A tryptophan on a β-strand of the target, [ribosomal protein bS18]-alanine N-acetyltransferase, lies in the middle of the site addressed by this 94-residue minibinder. All structures and binding effects here are computed estimates, which only experiments could confirm.

Target sequence: MNTISILSTTDLPAAWQIEQRAHAFPWSEKTFFGNQGERYLNLKLTADDRMAAFAITQVVLDEATLFNIAVDPDFQRRGLGRMLLEHLIDELETRGVVTLWLEVRASNAAAIALYESLGFNEATIRRNYYPTAQGHEDAIIMALPISM

Starting binder: SEIEEALQKLADLVAEGAEENREEIEEAFEEFAEALEEEYPKLAEEVSELFEEYIKQEGPFGSLIFFMILSRLKRYPGLKEIVEELIKEVFEER

Folding the sequences together gives this model.
């Protein structure tokens, strides 16, 4: 059974393990544990009593930014990332948020395809933003208009 | 205009390196917020709130908040064309 709920501070150690397992370039520990608090809407997805995914989102005024999303490799390719994002979008709409923002590596075709399927549009490109093994690559800023 | 000049300065600093130019960006933002106050006082307040979150971010995510600010400016017809041209010249054509 899949359940989506608030990612609490007691959930952070489990989420930190997913972060390190899921991303080639994980956040630093300081950044990961620091992106918590009153302006955040942080969510987890639990599959069969195990945390399978999380999302770190900040809300300011009527704008939101998805700073990080990860699905545990053991649970990938089962639509859980989409399920978590759909829940996030519904919750943001309820709160009166009108735009959800994110940044994504230009090379991450799977994530970009997912975001586009949810209605995200490319807003701008930041050249050489993300580190790679050979240097840096572009970041794409995407935006999702949220309407009632 | 004073708003255009202040916004251009801020955008150039962010494009060069938001993390590396933090102190200069704070100063440029204060100038930008001041330039907004006479014509767009409510917008100046909202932009300052968004910027306060930008300044708190450590690492690579602060630039998203700047683009969020640009998007909010576009809600104002007098600023929309300026912002769209700025994004094109500073971020997309480099």
């Amino acid at each position: 059974m899949n359940t989506i709920s608030i990612l609490s501070t007691t959930d952070l150690p489990a989420a930190w393990q997913i972060e390190q397992r899921a991303h080639a370039f994980p956040w630093s520990e300081k950044t990961f544990f620091g992106n918590q608090g009153e302006r955040y809407l942080n969510l987890k997805l639990t599959a069969d009593d195990r945390m399978a995914a999380f999302a770190i989102t900040q809300v300011v005024l009527d704008e939101a930014t998805l700073f990080n999303i990860a699905v545990d490799p053991d649970f990938q390719r089962r639509g859980l990332g989409r399920m978590l994002l759909e829940h996030l979008i519904d919750e943001l709409e309820t709160r009166g948020v009108v735009t959800l923002w994110l940044e994504v590596r230009a090379s991450n075709a799977a994530a970009i395809a997912l975001y586009e399927s949810l209605g995200f549009n490319e807003a701008t490109i930041r050249r050489n933003y993300y580190p790679t093994a050979q240097g840096h690559e572009d970041a794409i800023i995407m935006a999702l208009p949220i309407s009632m | 205009s004073e708003i255009e000049e202040a916004l251009q300065k801020l955008a150039d600093l962010v494009a060069e390196g938001a993390e590396e130019n933090r102190e200069e960006i704070e100063e440029a933002f204060e100038e930008f917020a001041e330039a907004l106050e006479e014509e767009y006082p409510k917008l100046a307040e909202e932009v300052s709130e968004l910027f306060e979150e930008y300044i708190k971010q450590e690492g690579p995510f602060g630039s998203l908040i700047f683009f969020m600010i640009l998007s909010r400016l576009k809600r104002y017809p007098g600023l929309k064309e300026i912002v769209e041209e700025l994004i094109k010249e500073v971020f997309e054509e480099r």

The binder's helix 4 crosses that tryptophan, Trp101, and also reaches the target's Trp27, Arg126 and acidic pair Asp62 and Glu63. Helix 3 rests against target Arg39, Val60 and Leu61. Each round mutates the parent, the best binder so far, and its mutations are carried forward only if predicted binding improves.

True or false: M68L/R72E/E92D makes the design a weaker binder.

Prediction: True, it becomes far weaker, with no reliable bound structure. In the parent's helix 4, Met68 lies against target Glu63 and Trp101, while Arg72 forms salt bridges with target Asp62 and Glu63. Binder Glu92, on helix 5, only grazes the target. A glutamate facing the acidic pair is probably repelled, though the mutations are not tested separately.

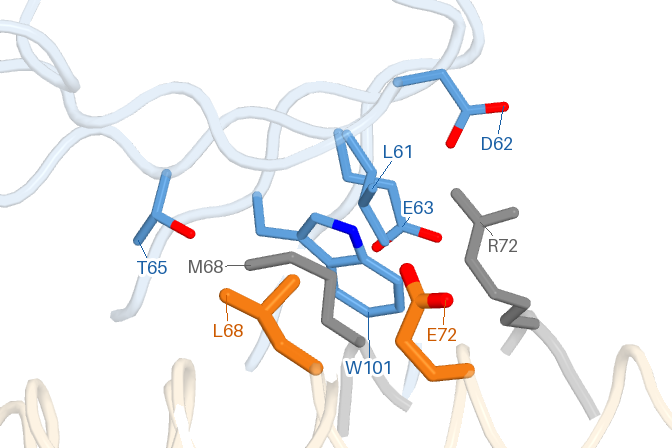
R72E and M68L near target Asp62, Glu63 and Trp101, with old side chains gray, new ones orange and target residues blue. Dashes in these pictures mark polar contacts in a single prediction; the text counts only contacts that most of the models share.

Is binding preserved in the E53R/R72K variant?

Prediction: No, it is greatly reduced, and the binder cannot be placed with confidence. The parent's Glu53, on helix 3, pairs with target Arg39 and hydrogen-bonds to target Gln58. Arginine there would bring positive charges together, a likelier problem than lysine at 72, which keeps the original charge.

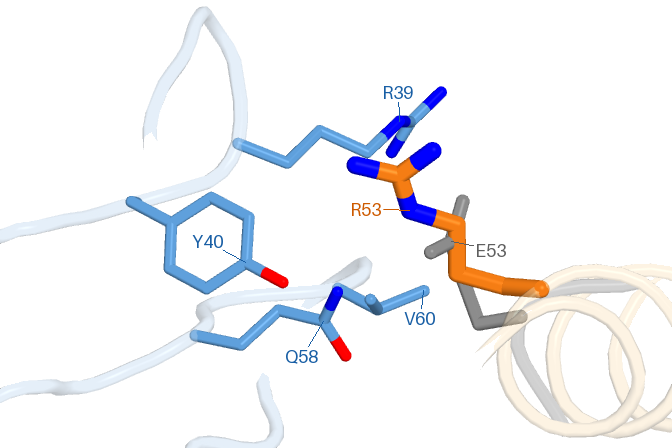
E53R beside target Arg39, Tyr40, Gln58 and Val60.

What does E49D/L64Y/R72K do to affinity?

Prediction: It lowers it. On helix 3, the shorter Asp49 loses glutamate's salt bridge to target Arg39. On helix 4, Tyr64 keeps leucine's partners, adds target Phe67 and Trp101, and hydrogen-bonds to the target's Glu103 backbone. Binder Lys72 still pairs with the acids but leaves target Leu61. The whole binder shifts, perhaps to accommodate the tyrosine ring.

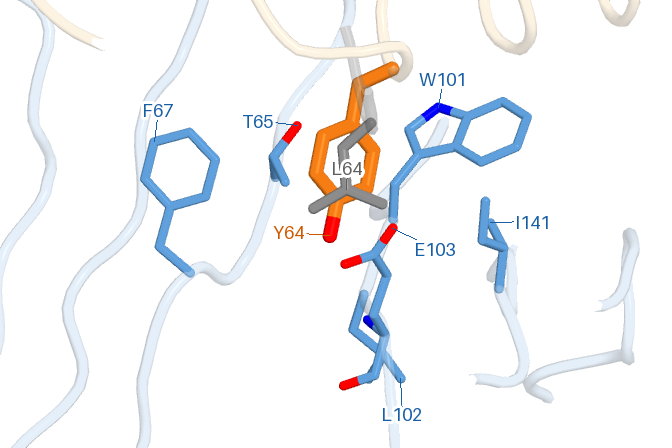
L64Y among target Thr65, Phe67, Trp101 and Glu103.

True or false: F61M/R72L weakens binding.

Prediction: True, severely, and no dependable complex emerges. The parent's Phe61, early in helix 4, sits against target Trp27 and Phe67. Methionine gives up that ring-to-ring packing, and leucine at 72 cannot form arginine's salt bridges. Either loss could contribute.

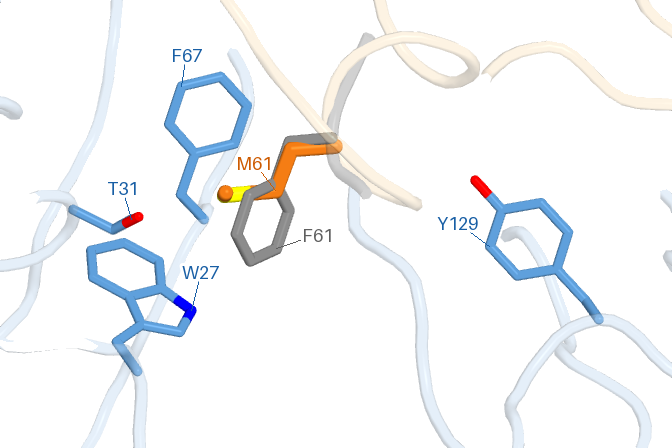
F61M near target Trp27, Thr31, Phe67 and Tyr129.

Is binding preserved with S63D/L64I/E92I?

Prediction: Preserved and improved, so this becomes the parent. On helix 4, Asp63 replaces serine's hydrogen bond to target Arg126 with a salt bridge. Binder Ile64 retains leucine's contacts with target Thr65, Leu102 and Glu103 and also reaches Trp101 and Ile141, while binder Ile92 stays at the fringe. Charge pairing and a snugger nonpolar fit plausibly outweigh polar contacts lost elsewhere, but no single mutation can claim the gain.

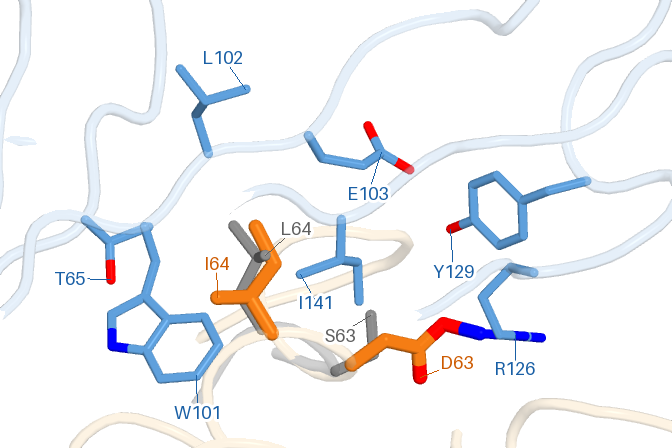
L64I and S63D with target Thr65, Trp101, Arg126 and Ile141.

What does F61H/M68I/S71N do to the binder's affinity?

Prediction: It raises it, and all three helix 4 mutations are kept. Histidine at 61 preserves the ring packing against target Trp27 and Phe67, and isoleucine at 68 takes over methionine's contacts with target Glu63 and Trp101. Binder Asn71 settles against that tryptophan, which the shorter serine only brushed. Binder Phe91 also gains a backbone hydrogen bond with target Arg127. Each mutation's share is unresolved.

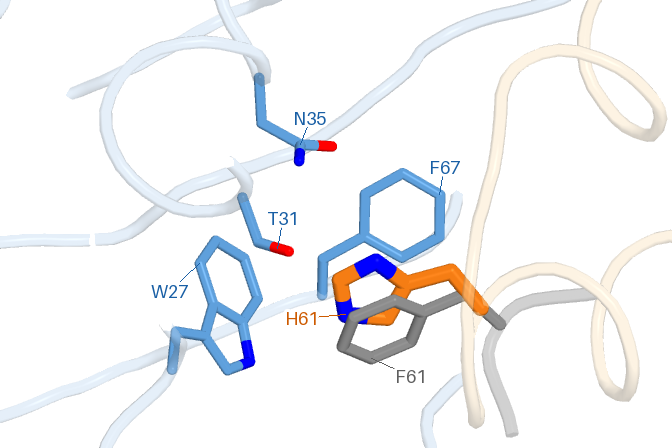
F61H beside target Trp27, Thr31, Asn35 and Phe67.

True or false: E46W/Q57L/V90Y gives a weaker binder.

Prediction: True, it is weaker. On helix 3, Trp46 keeps glutamate's contact with target Leu61 and adds the acidic pair. However, leucine at loop position 57 cannot make glutamine's hydrogen bond to target Tyr40, and Tyr90 on helix 5 loses valine's backbone hydrogen bond to target Arg126. The added bulk apparently fails to repay those losses.

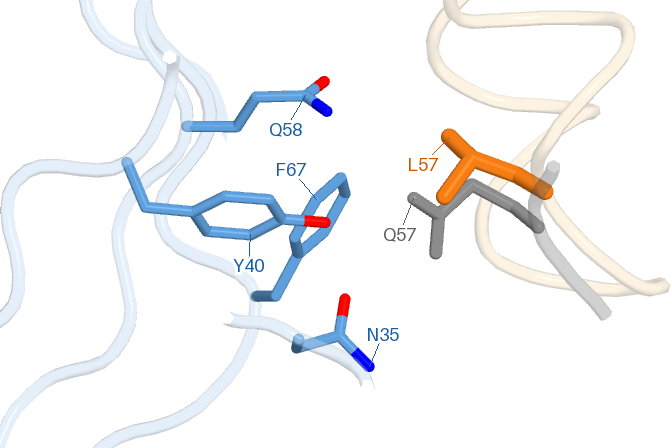
Q57L near target Asn35, Tyr40, Gln58 and Phe67.

Does the L50F/F67S/R72M variant preserve binding?

Prediction: No, binding falls sharply, leaving no trustworthy structure to inspect. In the parent, Leu50 on helix 3 meets target Val60 and Leu61, and Phe67 on helix 4 covers target Trp101, Ala123, Thr124 and Ile141. Serine would leave that largely nonpolar patch uncovered, methionine at 72 would forfeit the salt bridges, and a ring at 50 might crowd its neighbours.

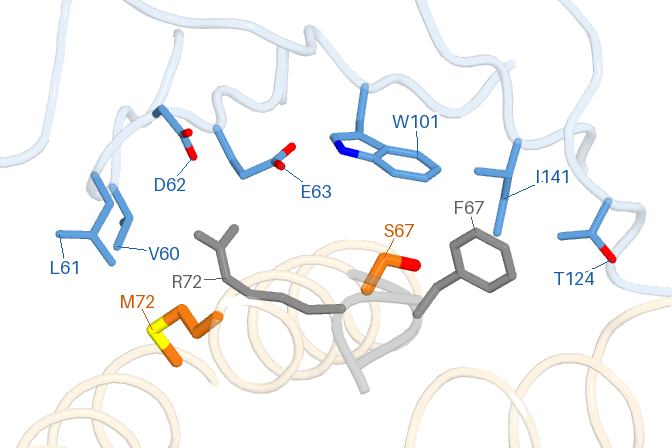
F67S and R72M with target Asp62, Glu63, Trp101 and Ile141.

What does E53Q/P77E do to affinity?

Prediction: Nothing meaningful, and the parent stays. Binder Gln53 loses the salt bridge to target Arg39 but still lies against target Arg39, Gln58 and Val60, keeping the hydrogen bond to Gln58. Position 77, on helix 5, makes no lasting target contact in either form. This suggests that position 53 can do without its charge.

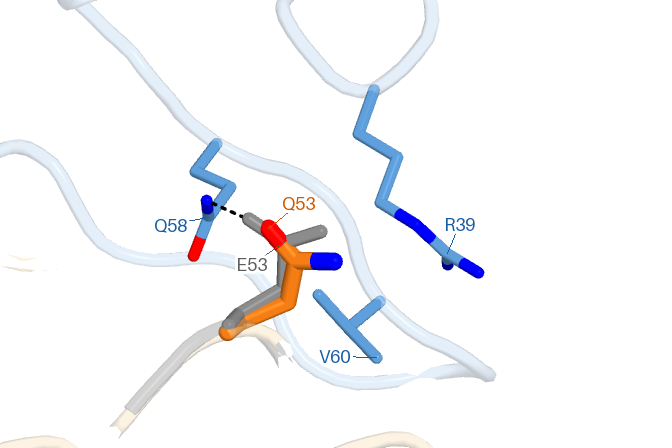
E53Q beside target Arg39, Gln58 and Val60.

True or false: I64H/R75Y/I92E weakens the hold on the target.

Prediction: True, by a wide margin. Binder His64 hydrogen-bonds to target Thr65 and Glu103 but gives up isoleucine's packing with target Leu102 and Ile141. On helix 4, Tyr75 loses arginine's salt bridge to target Glu63. Binder Glu92 adds hydrogen bonds to target Thr124 and Arg127, yet the new polar contacts seem a poor exchange for those surrendered.

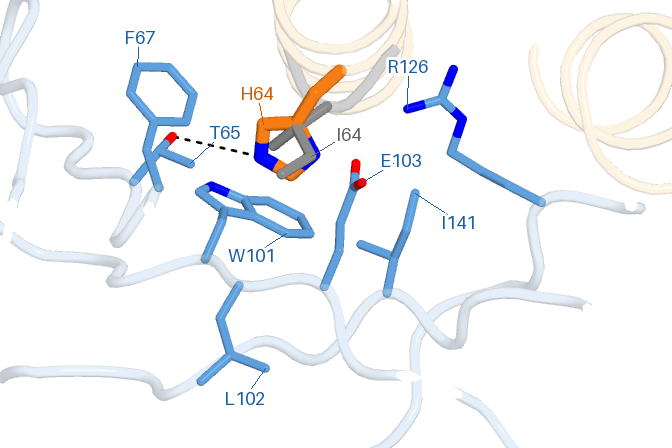
I64H among target Thr65, Trp101, Leu102, Glu103 and Ile141.

Is binding preserved in the P60G/F67M/R72E variant?

Prediction: No, it is much reduced, and the binder finds no convincing placement. Glycine would loosen the start of helix 4, where proline rests on target Tyr129. Methionine removes the ring covering target Trp101 and Ile141, and glutamate at 72 again faces the acidic pair. All three are plausible liabilities.

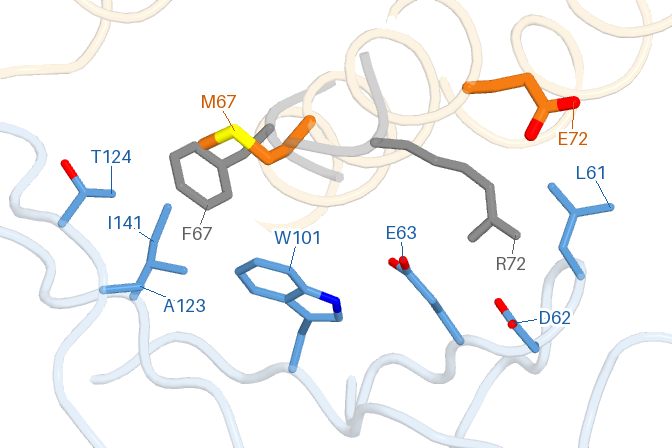
F67M and R72E near target Asp62, Glu63, Trp101 and Ile141.

What does P60E/D63F/I92E do to affinity for the target?

Prediction: Affinity holds about steady, so these mutations are dropped. Binder Glu60 trades proline's contact with target Tyr129 for a hydrogen bond to target Thr31. Binder Phe63 loses the salt bridge to target Arg126 but still leans on it and reaches target Ile141, while position 92 remains marginal. Gains and losses appear to cancel.

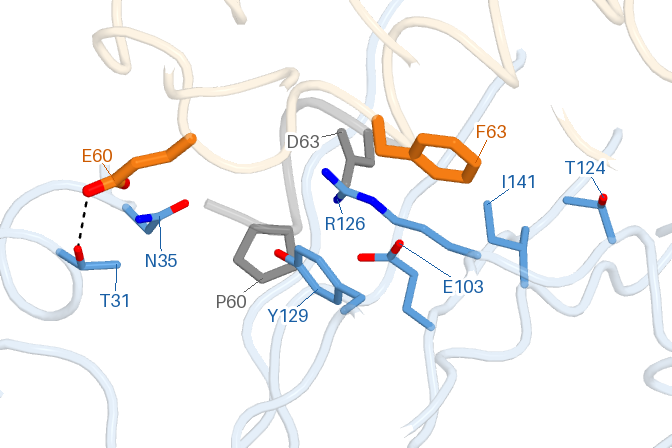
D63F and P60E with target Thr31, Arg126, Tyr129 and Ile141.

True or false: E53M/Q57F/F91L reduces binding.

Prediction: True, drastically. Binder Met53 keeps glutamate's packing but not its polar bonds to target Arg39 and Gln58. Binder Phe57 reaches target Trp27 and Asn35 but loses the hydrogen bond to target Tyr40, and binder His61 parts from that tryptophan. On helix 5, Leu91 lacks phenylalanine's backbone bond with target Arg127. Shedding these polar links together may explain the drop.

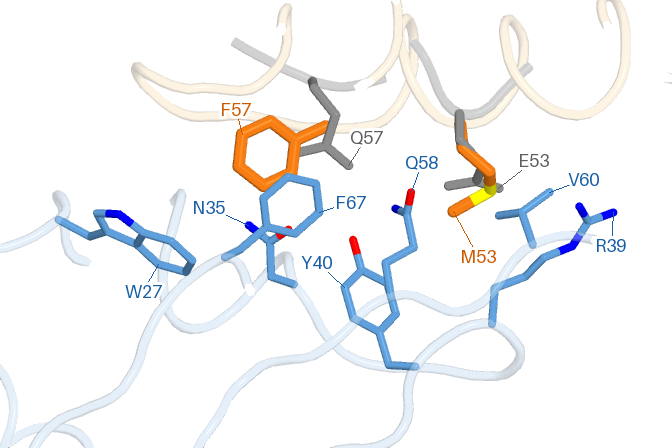
E53M and Q57F near target Trp27, Arg39, Tyr40 and Gln58.

Is binding maintained with H61F/R72E/I92E?

Prediction: No, it drops steeply, and the bound arrangement is uncertain. Phenylalanine at 61, where histidine meets target Trp27, and glutamate at peripheral position 92 both restore residues the starting binder accommodates. Suspicion therefore falls on R72E, which swaps salt bridges to target Asp62 and Glu63 for likely repulsion.

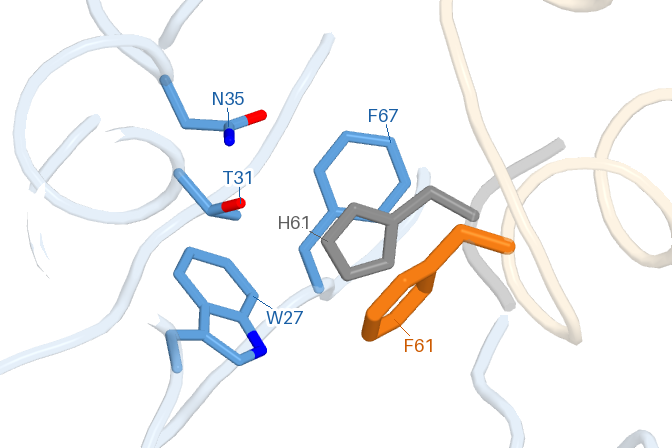
H61F beside target Trp27, Thr31, Asn35 and Phe67.

What does Y40D/E53Q do to affinity?

Prediction: It raises it, making this the new parent. Binder Gln53 again keeps its packing and its hydrogen bond to target Gln58 while losing the salt bridge, and binder Pro60 regains a backbone hydrogen bond to target Tyr129. The binder's loop position 40 has no stable target contact before or after. Since E53Q brings similar changes but no gain alongside P77E, the contacts do not explain this improvement.

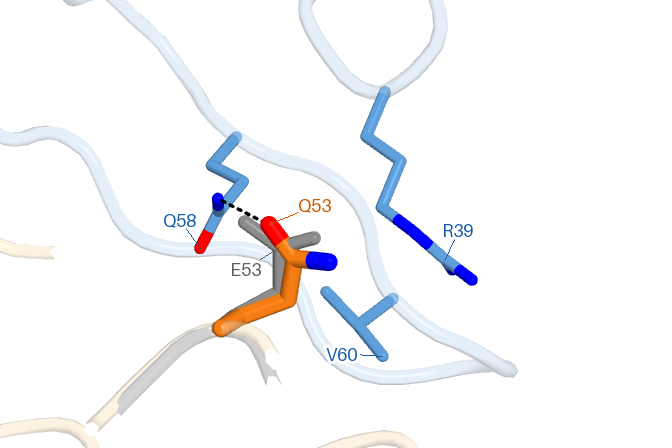
E53Q with target Arg39, Gln58 and Val60.

True or false: L50K/I68M makes a weaker binder.

Prediction: True, binding weakens. Binder Lys50 gains a salt bridge to target Glu63 but loses leucine's contact with target Val60, which binder Gln53 also leaves. Methionine at 68 touches the same residues as isoleucine, so reduced nonpolar packing along helix 3 is the more visible candidate for the loss.

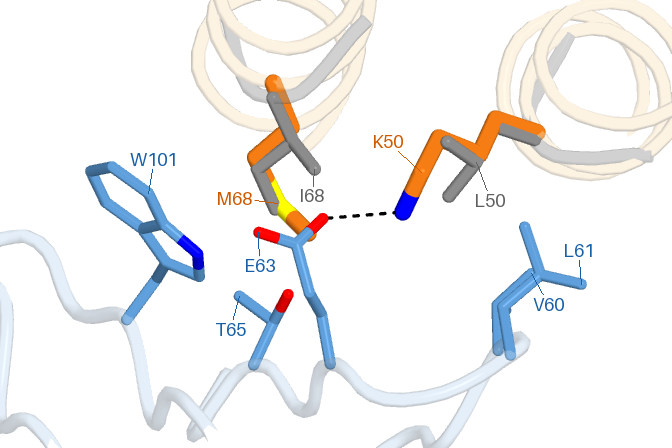
I68M and L50K near target Val60, Leu61, Glu63 and Trp101.

Is binding preserved in the I87Q/F91W variant?

Prediction: No, it is reduced. On helix 5, position 87 only skims target Thr124 with either side chain. The parent's Phe91 lies against target Arg126 and bonds backbone to backbone with target Arg127, whereas tryptophan makes no persistent contact. The larger ring may not fit this edge of the site.

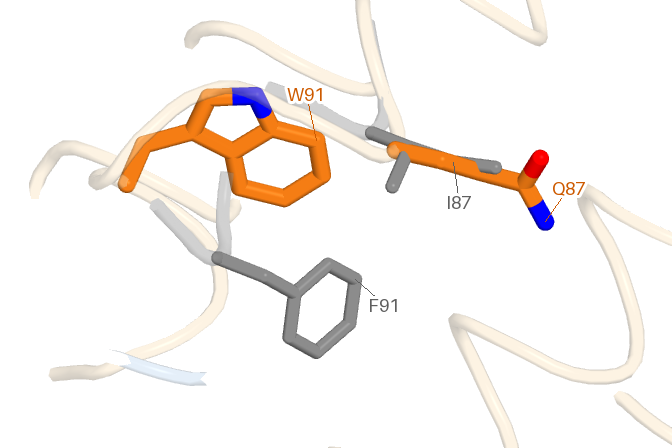
F91W and I87Q, with the old binder overlaid on the new pose and no target residue near enough to draw.

What does Q53N/N71F/R72W do to the binder's affinity?

Prediction: It lowers it greatly. Binder Trp72 lies over target Leu61, Asp62 and Glu63 without arginine's salt bridges, although binder Arg75 now pairs with those acids. The shorter Asn53 of the binder hydrogen-bonds to target Arg39 and Gln58 but no longer packs against them, and binder Phe71 stays on target Trp101. Covering acids with an uncharged ring may be costly, though this round does not isolate that effect.

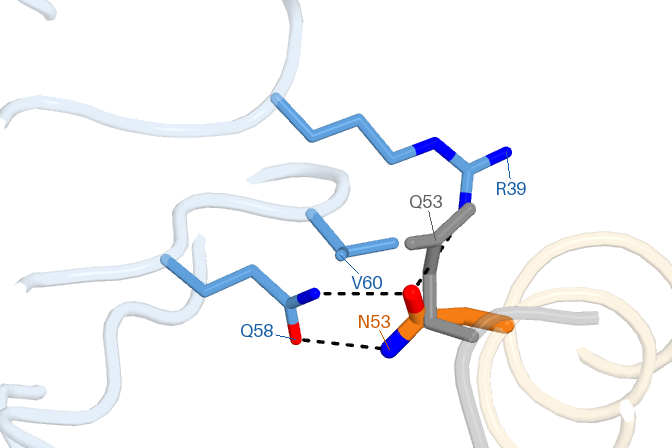
Q53N beside target Arg39, Gln58 and Val60.

The best design overall carries Y40D/E53Q/F61H/S63D/L64I/M68I/S71N/E92I. It is predicted to bind far better than the starting binder, with a confidently modelled interface.

Final sequence: SEIEEALQKLADLVAEGAEENREEIEEAFEEFAEALEEEDPKLAEEVSELFEQYIKQEGPHGDIIFFIILNRLKRYPGLKEIVEELIKEVFIER

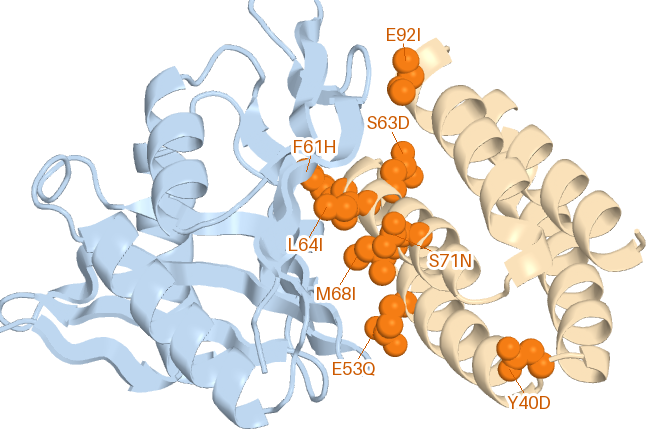
The final complex, with the target pale blue, the binder pale orange and side chains that differ from the start as orange spheres.

What, then, does this target want from a binder?

The predictions favor a helix 4 with a nonpolar face of Ile64, Phe67 and Ile68, flanked by Asn71, over the target's Trp101 and neighbouring strand residues. Around it, they favor a ring at binder position 61 against target Trp27, and arginine at 72 against target Asp62 and Glu63. Every variant replacing that arginine fares worse, though always with other mutations present. Aspartate at binder position 63 suits target Arg126, but phenylalanine is tolerated in one combination.

On helix 3, the favored designs have Glu49 reaching target Arg39, Leu50 covering target Val60 and Leu61, and glutamine or glutamate at 53 hydrogen-bonding to target Gln58. At the edges, they keep binder Gln57 by target Tyr40 and binder Phe91 by target Arg126 and Arg127.

Because the mutations come in groups, the cautions are inferences too. The predictions argue against like charges facing the target's acidic pair or Arg39, tyrosine or histidine at binder position 64, loss of the binder's ring at 67, lysine at 50, and bulkier rings at 90 or 91.